# Minibinder variants against RNA 2',3'-cyclic phosphodiesterase

The target was RNA 2',3'-cyclic phosphodiesterase from Bacillota.

Target sequence: MRLFVAAVPGEELLAALVQAQEDLRRLGGRGNFSARENLHLTLAFLGETDRPDGARRALSRLTGSPLALWAEGLGRFRRPEGDLCWAGIRPSPPLEAVARRLAGLLGEEGFSLEERPFRPHLTLARRLSLPGGWTPRLEALLPPTPWRVERLDLMESTRREGRLRYRSLQSFPLAEG

Starting binder: MPPLTIEEYESIIPYLYKLYRKLKKKMSKKEKKEFLELIDYFEDLYYEYFGQHFDMEAYLKRQ

Structure prediction before any mutation:
Amino acid sequence: MRLFVAAVPGEELLAALVQAQEDLRRLGGRGNFSARENLHLTLAFLGETDRPDGARRALSRLTGSPLALWAEGLGRFRRPEGDLCWAGIRPSPPLEAVARRLAGLLGEEGFSLEERPFRPHLTLARRLSLPGGWTPRLEALLPPTPWRVERLDLMESTRREGRLRYRSLQSFPLAEG
Amino acid sequence: MPPLTIEEYESIIPYLYKLYRKLKKKMSKKEKKEFLELIDYFEDLYYEYFGQHFDMEAYLKRQ
Repeated sequence: MRLFVAAVPGEELLAALVQAQEDLRRLGGRGNFSARENLHLTLAFLGETDRPDGARRALSRLTGSPLALWAEGLGRFRRPEGDLCWAGIRPSPPLEAVARRLAGLLGEEGFSLEERPFRPHLTLARRLSLPGGWTPRLEALLPPTPWRVERLDLMESTRREGRLRYRSLQSFPLAEG
Repeated sequence: MPPLTIEEYESIIPYLYKLYRKLKKKMSKKEKKEFLELIDYFEDLYYEYFGQHFDMEAYLKRQ
């Protein structure tokens, strides 16, 4: 099974993300918009594994407090067939610390994780095309939106009919250890 | 099977876009849809693997 660890948006952020997608559609945007249920922030990718219990043990040992994050702004990477559009997260040293601790705990359970820059964002759309093209003013379609992260989820990634489907296997509260 | 390396993804993703551009005029509507979904799949695999999308524009400038 393909597993990863993610923070799932709370209702306020989820509403803001969905509104940004709708605003892009109202501006004539076309593309492959992320389903409401698939909106997430990835903290760690575990890969193909048969050891979900090792991941559960690592997450059960993760200590910390709920995170106070801010989502703000839309960004994009250009592609020949339309842009990858994403929602940004303001830099957060506590979030980076949680990601590092999680990687350490997963390593103790025998998972090999790639070392990479941590640039948190949430994917909103793929192959996005707009009649007027991308302009910097579109960044404001996601206003500063508070997001309290009180739990992390162990997620399964599957492919069905050419598309990725994500489901939570278990939620783990962020709590003092 | 070990997963693909970041360098392998960085080669595959731009190549898929180039291949699509060369072949799309000879594809049916269904074939185009399937190819674009394959590209989406690789983009999403990159995101799953590295926690961020591939900054392809910056990568290609360095080549």

Every structure and outcome here came from computation, with no experimental confirmation.

## Variant 1: I6Q + Y47E + H53P

Against the target, the I6Q + Y47E + H53P form was predicted to perform far better than the starting design. In helix 1, I6 had made no steady contact, whereas Q6 hydrogen-bonded to target R116. In helix 2, Y47 had rested against target T42 and H121; E47 instead formed a salt bridge with R126 and a hydrogen bond to T123. In the following loop, P53 gave up the histidine's bond to T123 and lay against target F77, W86 and H121.

An acid beside arginine and a nonpolar ring among aromatics were both plausible gains, though their contributions could not be separated. This variant became the running best. Throughout, only a predicted improvement passed its replacements on.

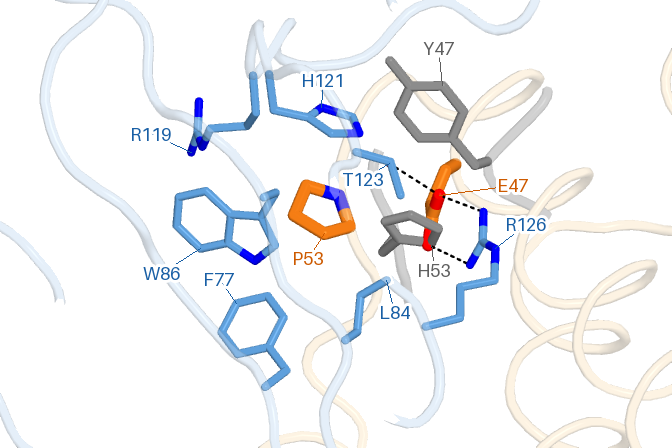
H53P and Y47E near target F77, W86, H121, T123 and R126, with old side chains gray, new ones orange and target residues blue. The close-ups each come from a single predicted structure, whose polar contacts are dashed; the description keeps to bonds found in a majority of the models.

## Variant 2: M1F + Y17K + Q52V + F54E

The complex with the M1F + Y17K + Q52V + F54E variant was predicted to bind far less tightly than the running best. No reliable pose emerged, leaving only the old contacts to interpret. Binder M1 had touched target S112, Q52 had touched R119, and the backbone of F54 had bonded to R79. Y17, in helix 1, had covered target R79, P80 and E81, a surface that lysine might have fitted poorly.

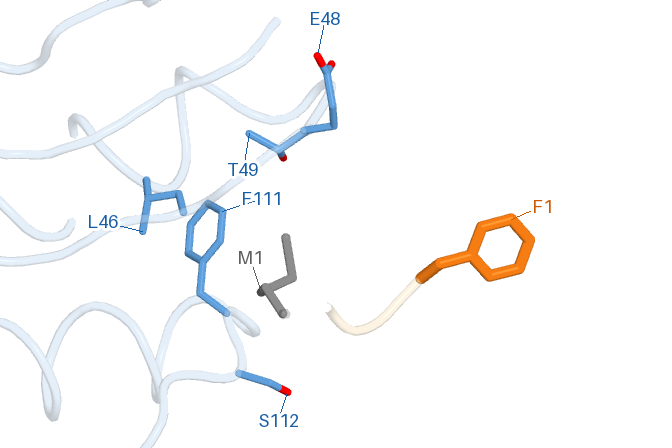
M1F, laid onto the earlier design's pose, near target L46, F111 and S112.

## Variant 3: Q6N + Y17F + E43R

Q6N + Y17F + E43R was modelled as a strongly affinity-reducing change. Again, the binder could not be placed with confidence. E43, in helix 2, had formed a salt bridge with target R79, so arginine there could have turned attraction into repulsion. The variant also shortened the side chain that had reached target R116 and removed the hydroxyl of binder Y17.

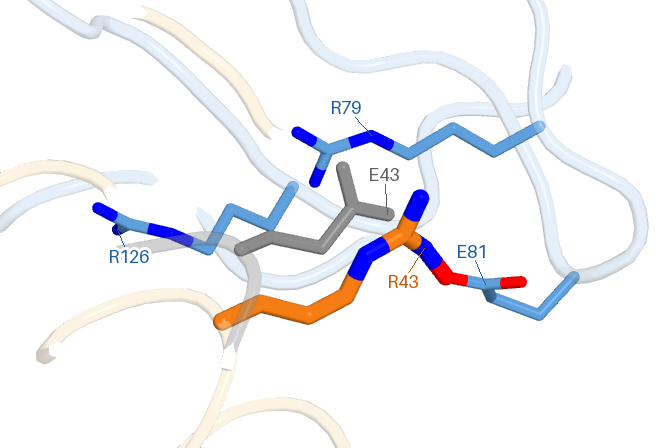
E43R near target R79, E81 and R126.

## Variant 4: Y20F + L36I + D44Y + E48K

For Y20F + L36I + D44Y + E48K, the model expected binding to fall sharply. Binder F20 and I36 kept their predecessors' contacts around target E81, and K48 still reached target H40, T42 and F45. Y44 exchanged the aspartate's salt bridge with target R126 for contacts with R2, S157, L164 and Y166. Removing two acids and adding a lysine probably suited this arginine-rich surface badly.

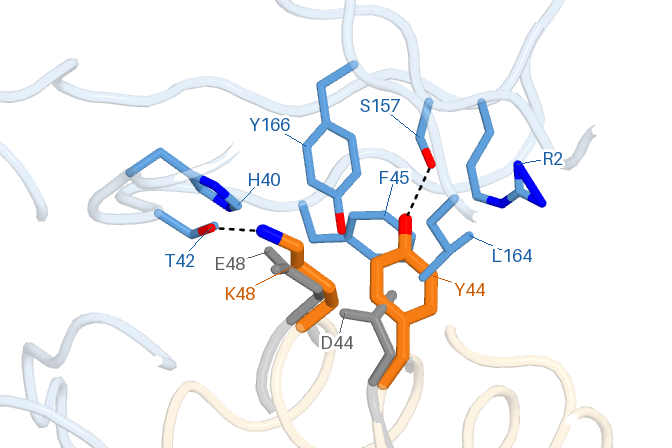
E48K and D44Y near target R2, H40, T42, F45 and Y166.

## Variant 5: L45E + F50E + Q52L

With L45E + F50E + Q52L in the binder, binding was predicted to weaken greatly. At the end of helix 2, F50 had lain against target E114; E50 paired with R116 but brought a negative charge close to E114. E45 likewise gained a salt bridge, to target R2, while losing the leucine's packing against F45. L52 stayed on target R119. The new ion pairs apparently did not repay the lost nonpolar contacts and the repulsion.

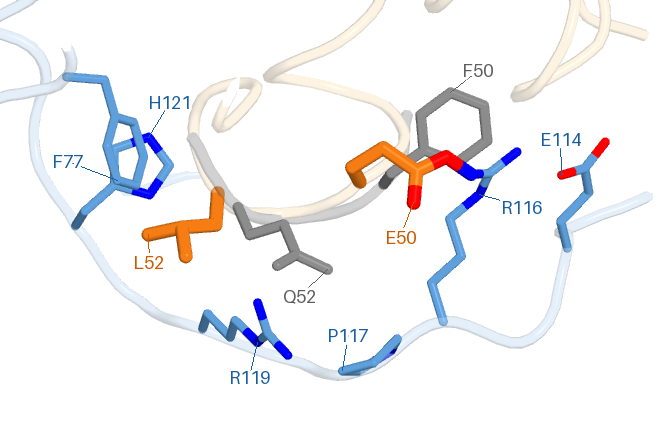
F50E and Q52L near target E114, R116 and R119.

## Variant 6: Q6D + Y20H + K24E

Q6D + Y20H + K24E, compared with the running best, was predicted to reduce affinity substantially. All three sat in helix 1. H20 still touched target E81, but K24E replaced a salt bridge to that glutamate with a meeting of like charges. D6 paired with target R116 while also approaching E114. Both new acids thus faced target acids, a likely source of the loss.

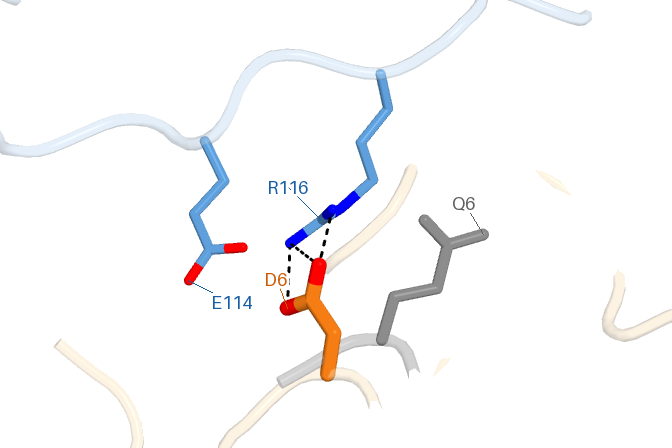
Q6D near target E114 and R116.

## Variant 7: Q6D + D40Q + F50H

The Q6D + D40Q + F50H form was predicted to perform far worse against the target than the running best. D6 again neared target E114, this time without pairing with R116. In helix 2, Q40 kept only a hydrogen bond to target R127 where aspartate had made a salt bridge, and it lost the bond to N32. H50 lay against target R116 instead of E114. Any of these could have contributed.

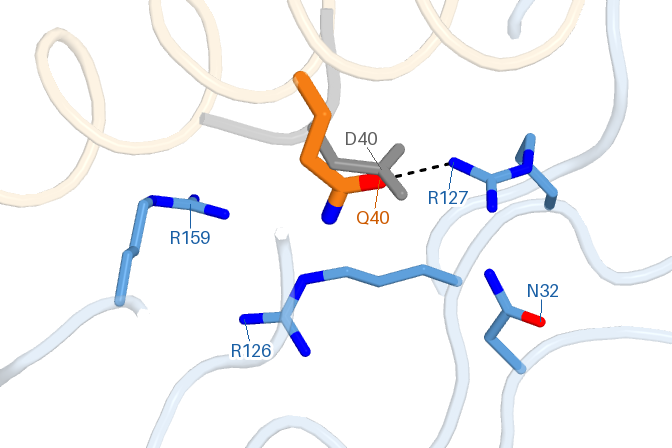
D40Q near target N32, R126 and R127.

## Variant 8: M1G + Q52Y + E57D

The modelled complex with M1G + Q52Y + E57D bound less tightly than the running best. G1 lost the terminal contact with target S112, while D57, in helix 3, stayed against R78. The larger Y52 extended from target R119 to F77 and H121, but the neighbouring binder G51 lost its backbone hydrogen bond to R119. Accommodating the ring may have disturbed the loop.

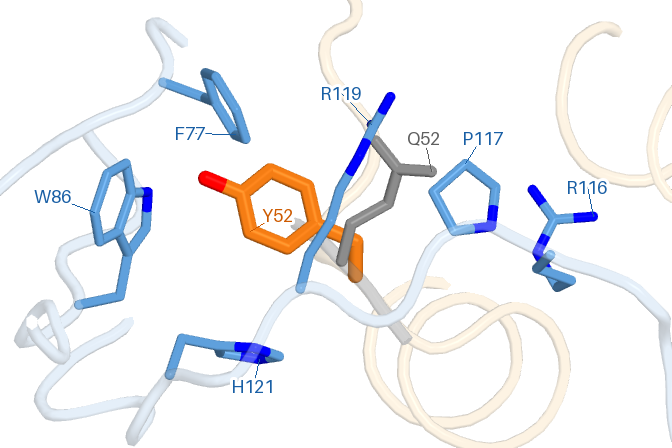
Q52Y near target F77, R119 and H121.

## Variant 9: Y49V + G51K + F54L + M56Q

Y49V + G51K + F54L + M56Q was predicted to be an affinity-reducing change. V49 kept target F45 but no longer reached G47, and Q56 kept R79 but left P80. The loop's backbone bonds survived at both K51 and L54, and the lysine added contacts with target L43 and F118. Thinner packing at binder positions 49 and 56 was one possible cost, as was the loss of the terminal contact with target S112.

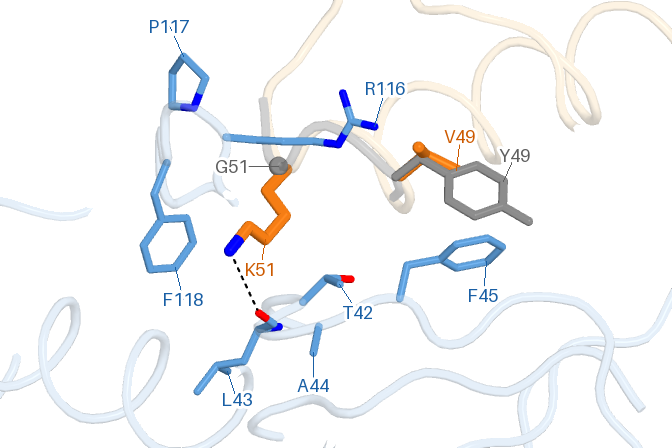
G51K and Y49V near target L43, F45 and F118.

## Variant 10: L36E + F50Y + P53T + M56A

The model expected binding to drop steeply for L36E + F50Y + P53T + M56A. It found no dependable pose. Binder L36 had touched target E81 and R127, F50 had touched E114, P53 had met the aromatic patch around F77, and M56 had covered R79 and P80. Making several nonpolar contacts more polar or smaller at once may have been too much, particularly with an acid introduced near target E81.

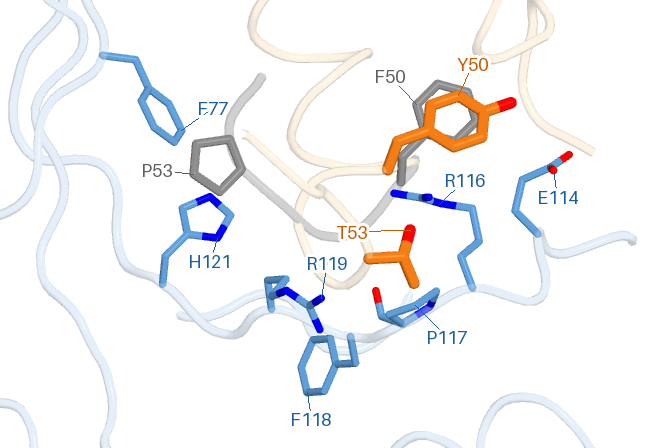
P53T and F50Y, laid onto the earlier design's pose, near target F77, E114, R116 and H121.

## Variant 11: Y20F + Y41D + Q52V + P53L

On introducing Y20F + Y41D + Q52V + P53L, predicted binding stayed about the same. F20 and V52 retained their contacts with target E81 and R119, respectively. In helix 2, D41 turned the tyrosine's packing against target R159 into a salt bridge. L53 kept the proline's aromatic partners and added target L84, suggesting room for another nonpolar residue, although binder E47 lost its bond to T123. The running best was retained.

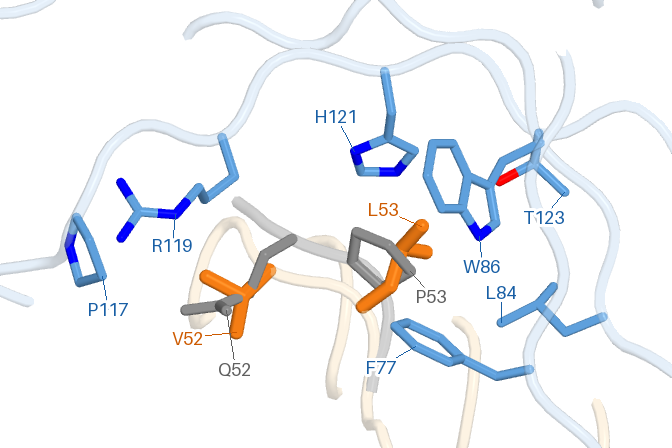
P53L and Q52V near target F77, L84, W86, R119 and H121.

## Variant 12: P2Y + D44W + E47S

Relative to the running best, P2Y + D44W + E47S was predicted to reduce affinity. Y2 lost the proline's contact with target E114. W44 spread across target R2, F45, L164 and Y166, while the short S47 only grazed H121 and R126. Binder D44 and E47 had both formed salt bridges with target R126, and the broad tryptophan contact apparently could not make up for what was lost.

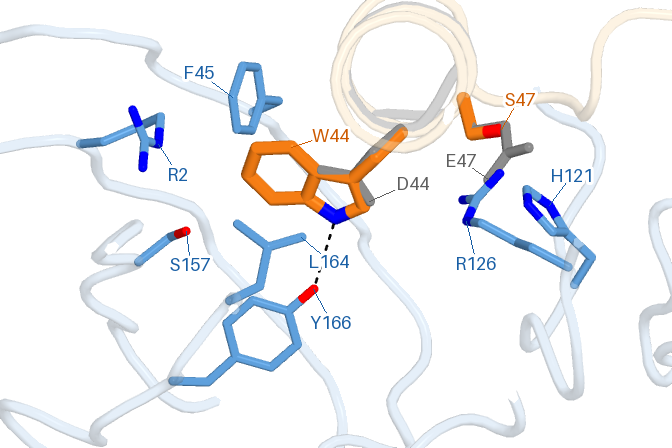
D44W and E47S near target R2, F45, R126 and Y166.

## Variant 13: M1G + Y20F + Y41D + E48G

Against the target, the M1G + Y20F + Y41D + E48G form was predicted to perform better than the running best. G1 kept the backbone bond to target S112, F20 stayed against E81, and D41 left R159 for a salt bridge with R2. G48 gave up the glutamate's hydrogen bonds to target H40 and T42 and made only glancing contact.

The contacts did not fully explain the gain. The new salt bridge may have helped, or the glutamate may have been costly to bury. E48G alone had not appeared in an earlier variant, but it was never tested by itself. All four replacements entered the new running best.

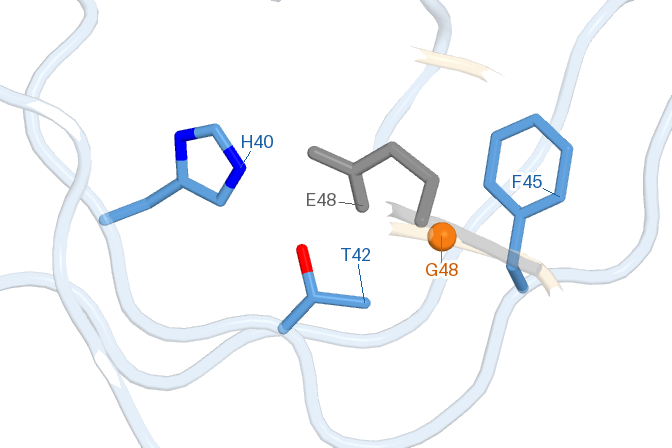
E48G near target H40, T42 and F45.

## Variant 14: D40E + D44I + F54M

The complex with D40E + D44I + F54M was predicted to bind about as tightly as the running best. The longer E40 kept the salt bridge to target R127 and also reached R159 and N32. I44 rested against target R126 without the former charge pairing, so a gain and a loss may have cancelled. M54 preserved the bond to target R79, as expected for a backbone contact. These replacements were not kept.

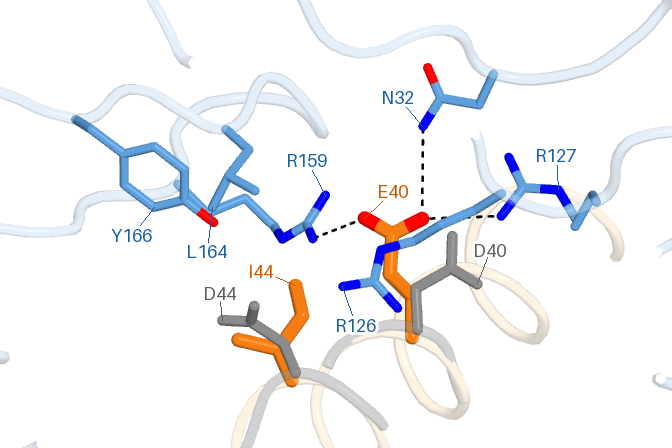
D40E and D44I near target N32, R126, R127 and R159.

## Variant 15: G1S + L36D + E47Q + P53T

G1S + L36D + E47Q + P53T was computed to be an affinity-reducing change. S1 held the backbone bond to target S112, and D36 paired with R127 but left E81. Q47, similar to glutamate in size but uncharged, lost its bonds to target R126 and T123. T53 hydrogen-bonded to target H121 but lost W86. As with E47S, the result was consistent with a need for charge at binder position 47.

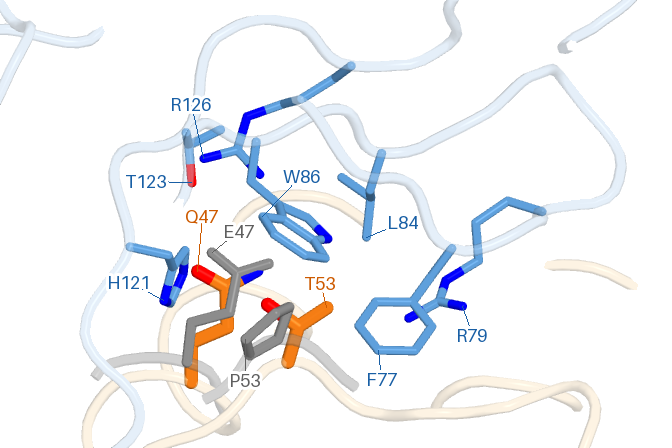
P53T and E47Q near target F77, W86, H121, T123 and R126.

## Variant 16: Y17R + Y49W + P53D

For Y17R + Y49W + P53D, the model expected a large fall in binding. The binder shifted on the target. R17 left the target's R79–E81 loop and approached the like-charged R127, while binder F20, K24 and L36 all lost E81. D53 abandoned the aromatic patch for target R116, and W49 spread onto L46 and E114. Placing charges at two packing positions probably helped dislodge the pose.

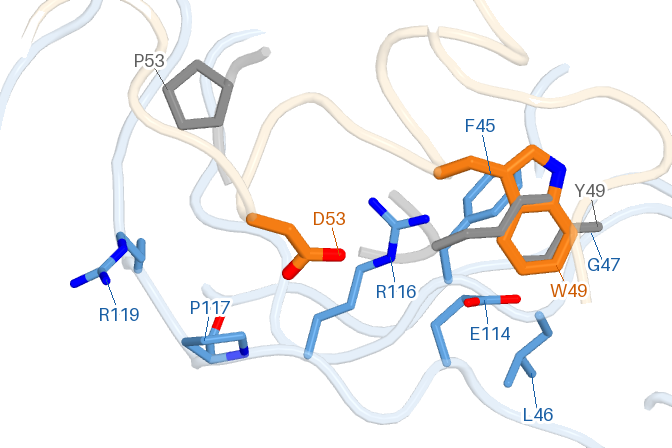
Y49W and P53D near target F45, L46, E114 and R116.

## Variant 17: D40V + E43D + D55Q

With D40V + E43D + D55Q introduced, binding was predicted to weaken. V40 touched target R127 but could not form a salt bridge. The shorter D43 still paired with target R79, though with less packing, and Q55 stayed against F77. Binder E47 also lost its pairing with target R126, so weaker attraction to these arginines was a reasonable explanation.

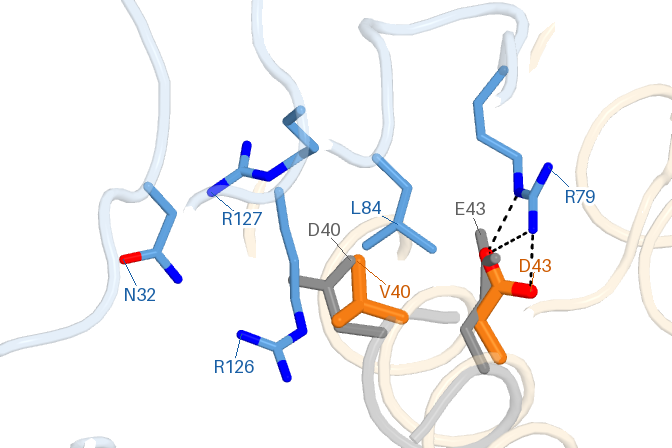
D40V and E43D near target R79, R126 and R127.

## Variant 18: E37H + D44W + D55W

E37H + D44W + D55W was predicted to lower affinity compared with the running best. H37 was as peripheral as the glutamate had been, and W55 merely kept the contact with target F77. W44 traded the salt bridge with target R126 for packing against F4, F45 and Y166. Once more, a large aromatic at binder position 44 accompanied a predicted loss despite touching more of the target.

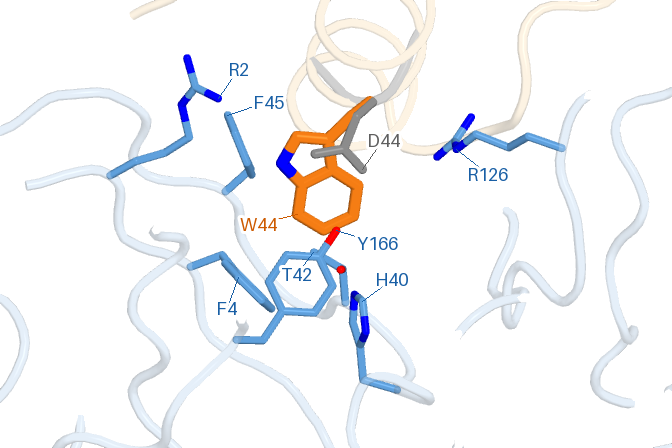
D44W near target F4, F45, R126 and Y166.

## The final design

Variant 13 was the overall best, carrying M1G + I6Q + Y20F + Y41D + Y47E + E48G + H53P. Its interface was modelled confidently, and it was predicted to bind far better than the starting design.

Final binder: GPPLTQEEYESIIPYLYKLFRKLKKKMSKKEKKEFLELIDDFEDLYEGYFGQPFDMEAYLKRQ

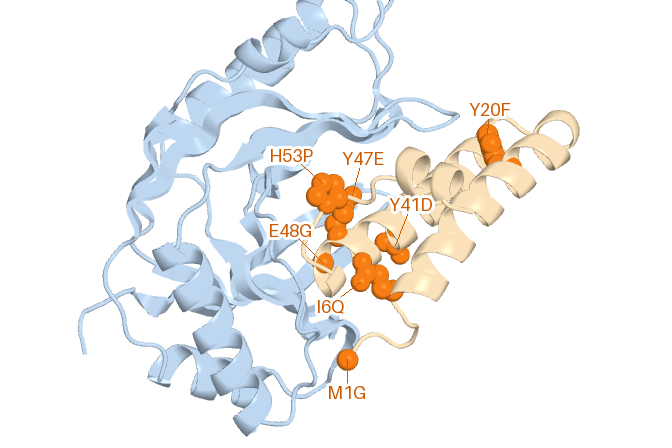
The final complex, with the target pale blue, the binder pale orange and side chains that differ from the start as orange spheres.

## What the predictions favored

Because replacements always came in groups, each preference remained an inference. Above all, the predictions favored an acidic face on helix 2: binder D40 against target R127, D41 against R2, E43 against R79, and D44 and E47 against R126. Variants that removed the charge at 40 or 47 fared worse. Position 44 accepted isoleucine alongside D40E, but variants with large aromatics there lost ground.

Packing mattered around that face. The predictions favored proline, or possibly leucine, at binder position 53 against target F77, W86 and H121. They also favored keeping binder L45 and Y49 on target F45, F50 on E114, and Y17, F20, L36 and M56 around the target's R79–E81 loop, with K24 pairing with E81. Binder positions 1, 51 and 54 contributed backbone hydrogen bonds, and position 48 could do without a side chain.

The changes to avoid, on these predictions, were acids near target E81 or E114, positive charges facing its arginines, and polar replacements at the binder's nonpolar contacts.